The target is a bacterial lumazine-binding protein, or possibly one domain of it.

Target sequence: MVIDEIRSFLNDYFDVLQDQNLTKFDNVFDSGSVLYSAQNGAVVVRPFNDYRVMVQGRESPESKDSPRLDEILMIDILSSEMALVKVRLRLFDSIMADYLNLMKVDGQWRIYAKHFHRVGDAI

Starting binder: DERYRVYFLYDGGGLPETKAKIVTENGKIEATLRRRDGGFDVVIRIKSKKSPEPRVRKYRLDIPPENAEEAIDAFFRYVDEALEELRRD

Folding the sequences together gives this model.
Amino acid sequence: MVIDEIRSFLNDYFDVLQDQNLTKFDNVFDSGSVLYSAQNGAVVVRPFNDYRVMVQGRESPESKDSPRLDEILMIDILSSEMALVKVRLRLFDSIMADYLNLMKVDGQWRIYAKHFHRVGDAI
Amino acid sequence: DERYRVYFLYDGGGLPETKAKIVTENGKIEATLRRRDGGFDVVIRIKSKKSPEPRVRKYRLDIPPENAEEAIDAFFRYVDEALEELRRD
């Protein structure tokens, strides 16, 4: 089922956020993808290359033995090739909410746009 | 095309409920996985365009709350069975 493909993809996404493995990162994020956030009335825009450099240059939550929170809040499957997902997760001391736009191209699901927002402090 | 909408409703103590809705040319599937003491309950409603009354399937899962992923996997297997039933209408 397409739902099982997307659940498997989201587990890979959560793992990438924890281990920051760049080979896995490239399988999860499309090279044309962009990350967006709105923070204090300003828009943050992070194209794929800029975000990849940030990930490469920082210590991973896994290397710091940081606790995980991996929650799928909603999966909306428009078709076998297109889905919208909401997740909630822990990144160090932050609880993050992400809206992920997924497409399946050449048999591979990837993120094409991500909206992210810090929604609280981790306990 | 078949369209899915799945909600995972978290309450800070685990997964209290998962809901799925599937819309097809033959009708709709509406399904709920709900946490209970000692396990989970599955309710699936098959709303066929060819029948005024929904078909209801109920399953009791003796899966501990700490193994919620196993319960979610079972839930989607039952949803798939119901979807295959609806497709034959």

All structures and binding effects described here are computed predictions, and it would take experiments to confirm them.

The first design makes the binder substitutions F8Q and D73L. F8, on the first strand, lies against target I72 and L73 and forms a backbone hydrogen bond with L73, while D73, on the helix, makes a salt bridge with target R7. The design comes out far behind the starting binder in the prediction. It has no reliable placement on the target, plausibly because nonpolar packing and a charge pair are removed together. The starting binder remains the working design.

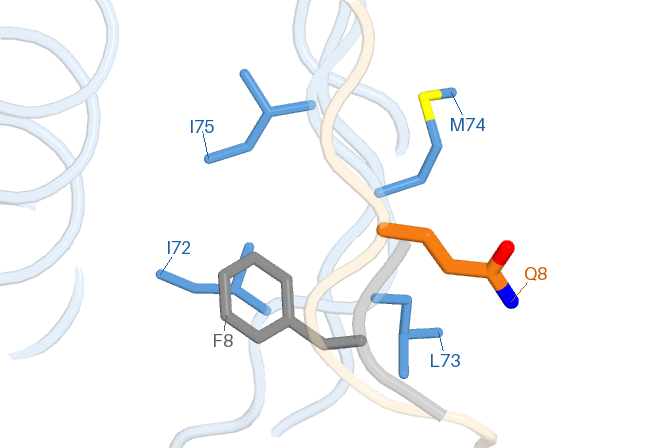
F8Q overlaid on the earlier pose, with the old side chain gray, the new one orange, and target I72, L73, M74 and I75 blue. Dashes in these pictures mark polar contacts in a single prediction; a bond that most other predictions lack is treated as absent in the text.

R3K and F76V alter a strand arginine that rests on target L78 and a helix phenylalanine that covers target I3 and R7. In the prediction, this pair comes out behind. K3 keeps no stable contact and V76 reaches only target I3, suggesting that the smaller side chains cover less surface.

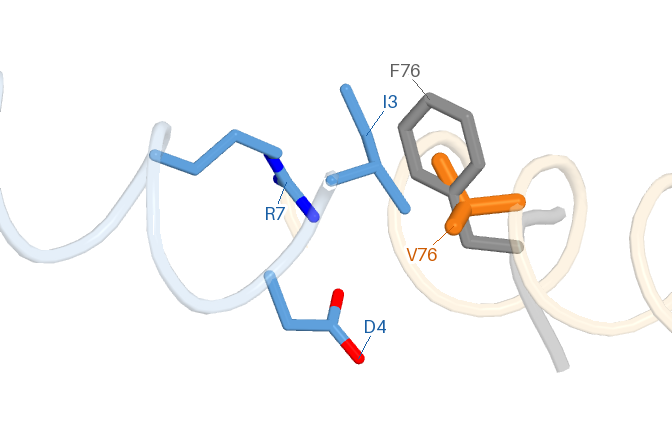
F76V beside target I3, D4 and R7.

V6M and Y10W both fall on the first strand, where V6 pairs its backbone with target I75 and Y10 leans on target E71 and L73. The prediction puts this design far behind. Its position on the target is uncertain. Either larger side chain may crowd the interface, and methionine also lacks valine's strand-favoring branch.

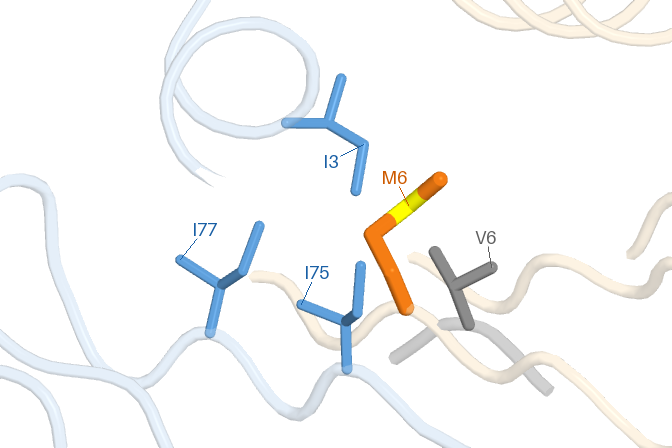
V6M with target I3, I75 and I77.

The next design combines R5K, at a strand residue salt-bridged to target D76, with F8L, at the ring against target I72 and L73. It comes out far behind in the prediction, with no dependable binding arrangement. Keeping the positive charge and the nonpolar character is evidently not enough, so reach or shape may matter at one or both sites.

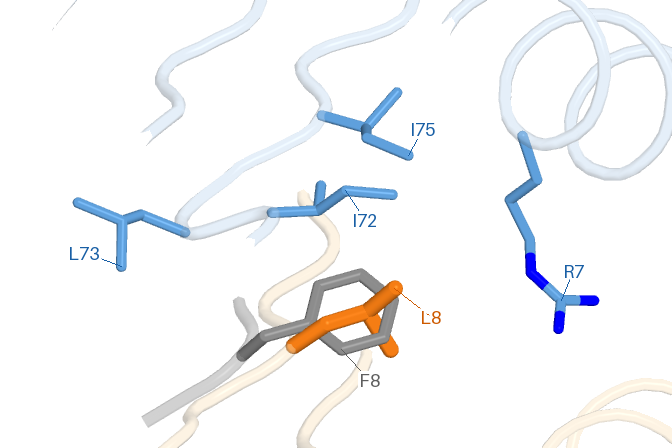
F8L near target R7, I72, L73 and I75.

F8V replaces the same ring, and D80E lengthens a helix residue that touches target M1. Together they come out behind in the prediction. V8 only grazes target L73 and M74, while E80 stays on target M1 and binder V6 gains contact with target M74. Lost packing and backbone pairing at position 8 are the likelier cause, although neither substitution is tested alone.

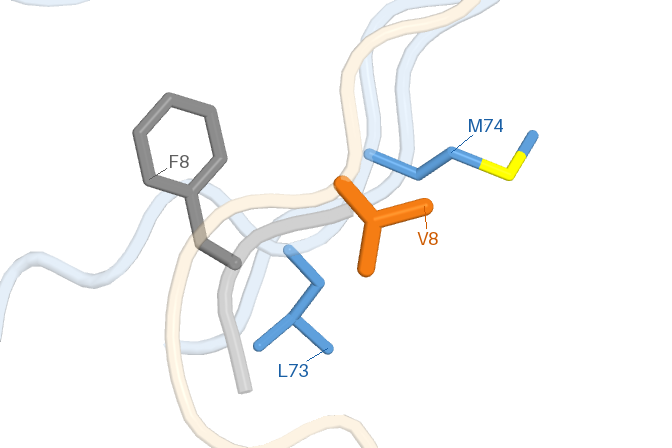
F8V with target L73 and M74, the old binder overlaid on the new pose.

Y10K and F76S change the strand tyrosine on target E71 and L73 and the helix phenylalanine on target I3 and R7. This design is predicted to fall far behind the working design. No trustworthy complex emerges, perhaps because polar side chains replace aromatic ones on separate patches.

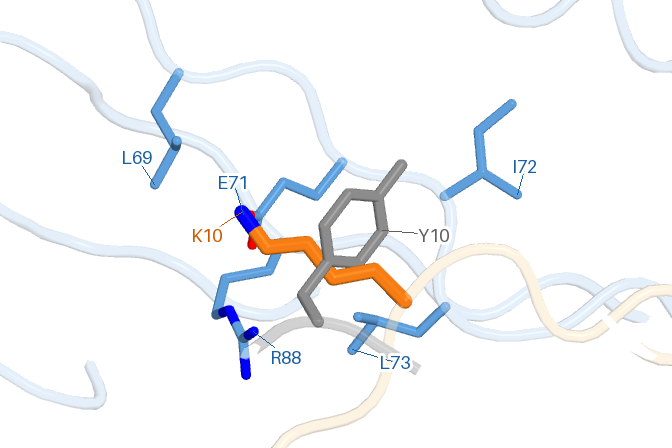
Y10K overlaid on the earlier pose, near target E71, I72, L73 and R88.

R5K is then paired with F76W, altering the binder's partner for target D76 and its ring over target I3 and R7. The result lands far behind in the prediction and cannot be placed with confidence. Tryptophan may be too bulky here, but R5K, shared with another poor design, could also be responsible.

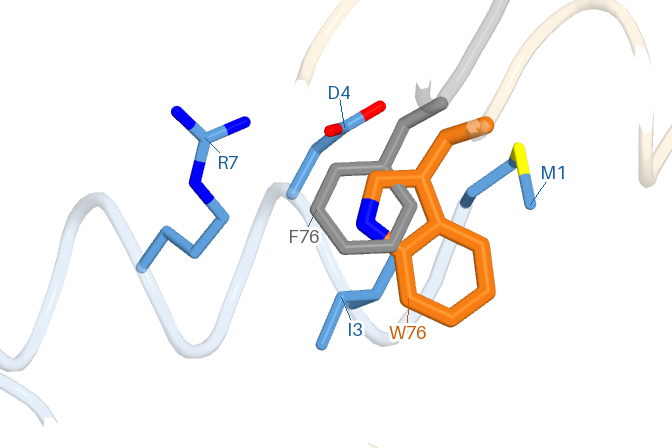
F76W among target M1, I3, D4 and R7.

Another design carries Y4H, Y7W and F76V. On the strand, Y4 both packs and pairs its backbone with target I77, and Y7 contacts target M74; on the helix, F76 meets target I3 and R7. The combination comes out far behind in the prediction. Its binding geometry is unresolved, so the cost of reshaping these aromatic residues cannot be divided among them.

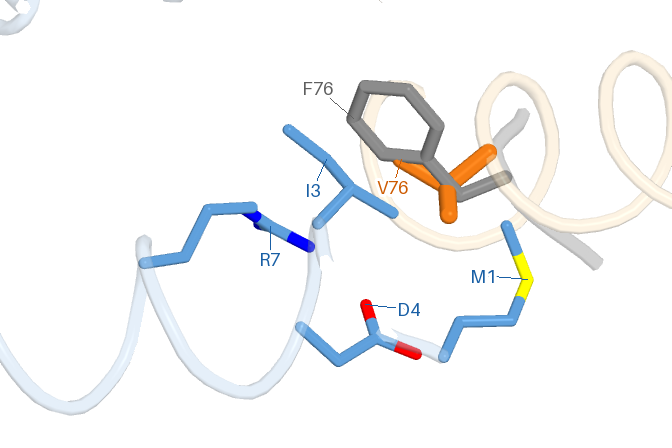
F76V with target M1, I3, D4 and R7.

I72V and F76V both shorten helix side chains: binder I72 brushes target R7, and F76 sits against target I3 and R7. The prediction leaves this design far behind. V72 still skims R7, and V76 makes only glancing contact with target M1, I3, D4 and R7. Valine seems too small to stand in for the ring.

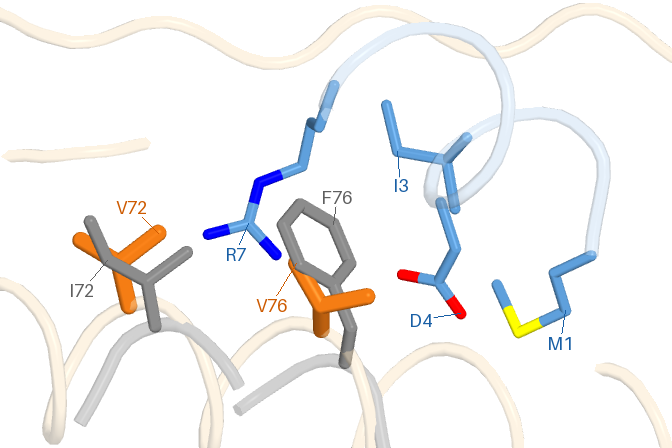
F76V and I72V facing target M1, I3, D4 and R7.

F8W, I72E and D80F change the binder's ring on target I72 and L73, its faint contact with target R7, and its contact with target M1. They come out far behind in the prediction. W8 keeps the backbone bond to target L73 and packs against target I72 and I75, while F80 covers target M1 and I3. E72 forms a salt bridge to target R7, but binder E69 loses its own. The glutamates may compete for the arginine, though the contacts do not explain so large a setback.

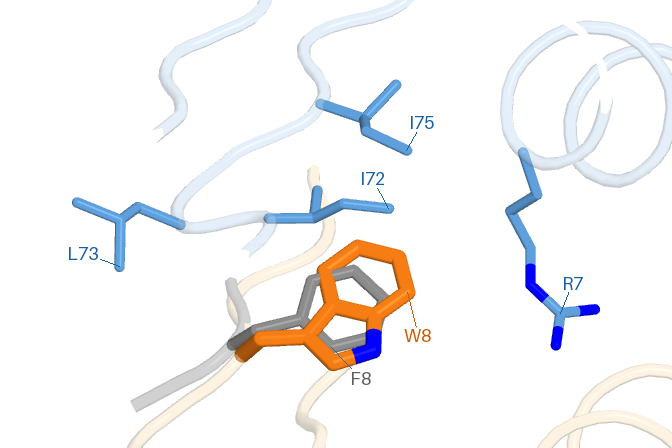
F8W near target R7, I72, L73 and I75.

F8M, E69W and D73Y replace the ring against target I72 and L73 along with the helix carboxylates that pair with target R7. In the prediction, the design ends up far behind. It finds no convincing seat on the target, possibly because neutral aromatic groups cannot balance the arginine's charge and flexible methionine poorly mimics a flat ring.

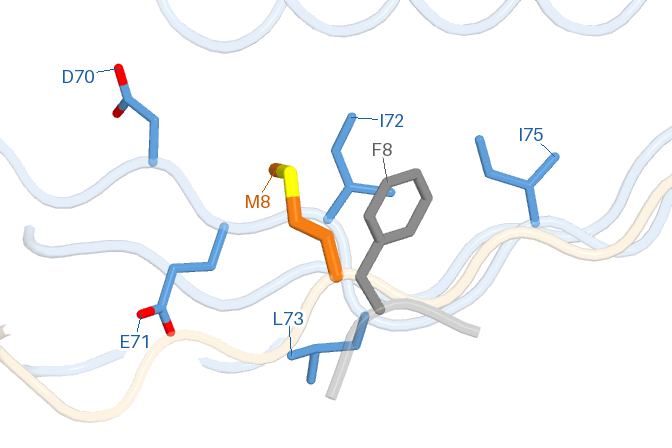
F8M overlaid on the earlier pose, beside target E71, I72, L73 and I75.

R5L and V79I, still made on the starting binder, alter the strand arginine salt-bridged to target D76 and a helix valine with no regular target contact. This design comes out far ahead in the prediction and becomes the working design. L5 packs against target M74 and D76, while I79 makes no lasting contact. Nonpolar packing beside the methionine may be worth more than the salt bridge, although I79 could contribute by stabilizing the binder's own fold.

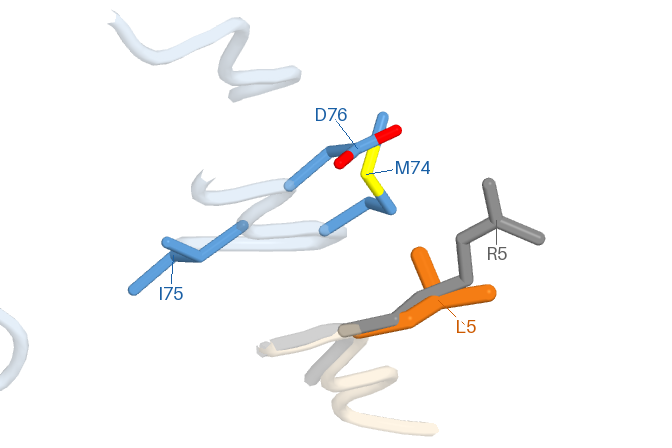
R5L opposite target M74, I75 and D76.

On that background come P16K, I72V and D80E. P16, on the second strand, has no consistent target contact; binder I72 now rests on target R7, and D80 on target M1. The prediction places the design ahead, and all three substitutions join the working design. V72 and E80 keep the same partners, and K16 gains none. Binder Y10 now also packs against target I72 and hydrogen-bonds to its backbone. A small shift in seating may explain the gain, but no single substitution can be credited.

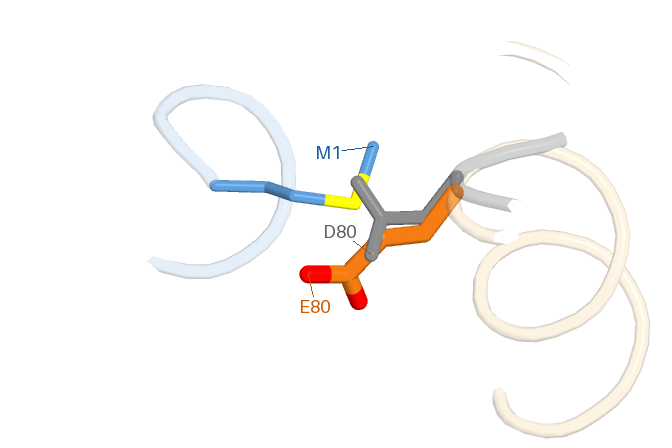
D80E beside target M1.

K28V, on the binder's third strand, and D37P and P64A, in its loops, change residues that do not steadily touch the target. The design comes out about level in the prediction and is not carried forward. The new residues also stay clear of the interface, which probably explains the lack of effect.

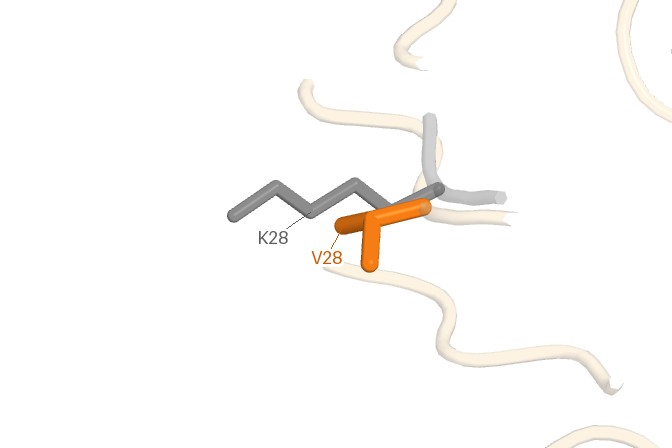
K28V, with no target residue near enough to draw.

D73A and L83P act on the helix, where D73 pairs with target R7 and L83 lightly touches target M1. This pair falls behind in the prediction and is dropped. A73 only grazes R7, P83 has no stable contact, and binder Y4 loses its packing against target I3. The missing salt bridge and proline's tendency to disrupt helices are both plausible causes.

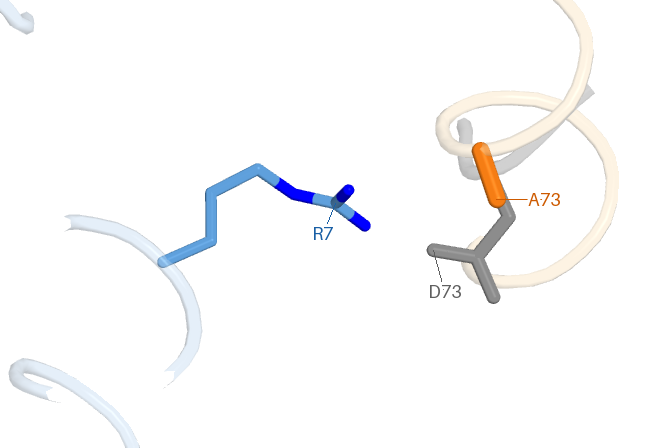
D73A beside target R7.

E69N and V72I replace the binder glutamate salt-bridged to target R7 and restore isoleucine where valine packs against that same arginine. The prediction has this design roughly even with the working design, which is retained. N69 makes only slight contact with R7, while binder I72 packs against it. The E69 bridge may be dispensable while D73 remains, or the larger isoleucine may offset its loss.

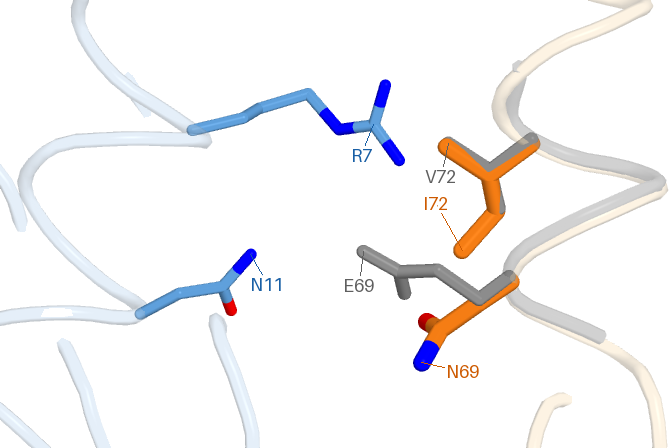
E69N and V72I with target R7 and N11.

The best design overall carries R5L, P16K, I72V, V79I and D80E. It comes out far ahead of the starting binder in the prediction, and its interface is modelled with confidence.

Final binder: DERYLVYFLYDGGGLKETKAKIVTENGKIEATLRRRDGGFDVVIRIKSKKSPEPRVRKYRLDIPPENAEEAVDAFFRYIEEALEELRRD

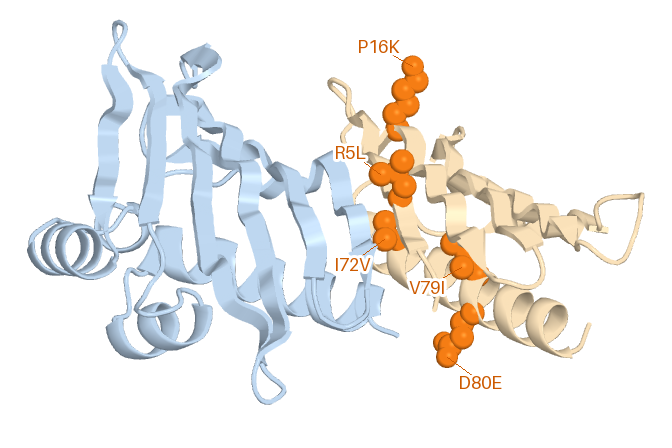
The final complex, with the target pale blue, the binder pale orange, and side chains that differ from the start as orange spheres.

Against this target, the predictions favor a binder strand that pairs with the target's strand, with backbone hydrogen bonds from binder Y4, V6 and F8 to target I77, I75 and L73. Its side chains are best kept largely nonpolar or aromatic: Y4 against target M1, I3 and I77, Y7 against M74, F8 against I72, L73 and I75, and Y10 along E71 to L73. Binder R3 adds packing on target L78. Leucine at position 5, over target M74 and D76, appears preferable to a positive charge, although it is only tested together with V79I.

On the binder helix, the predictions favor phenylalanine at 76 over target I3 and R7, an aliphatic residue at 72 and a carboxylate at 73 beside R7. E80 rests on target M1, and the charge at binder position 69 seems less important. The substitutions to avoid are chiefly those at F8, D73 and F76: every design that changes any of them comes out behind in the prediction, though always in company with other substitutions.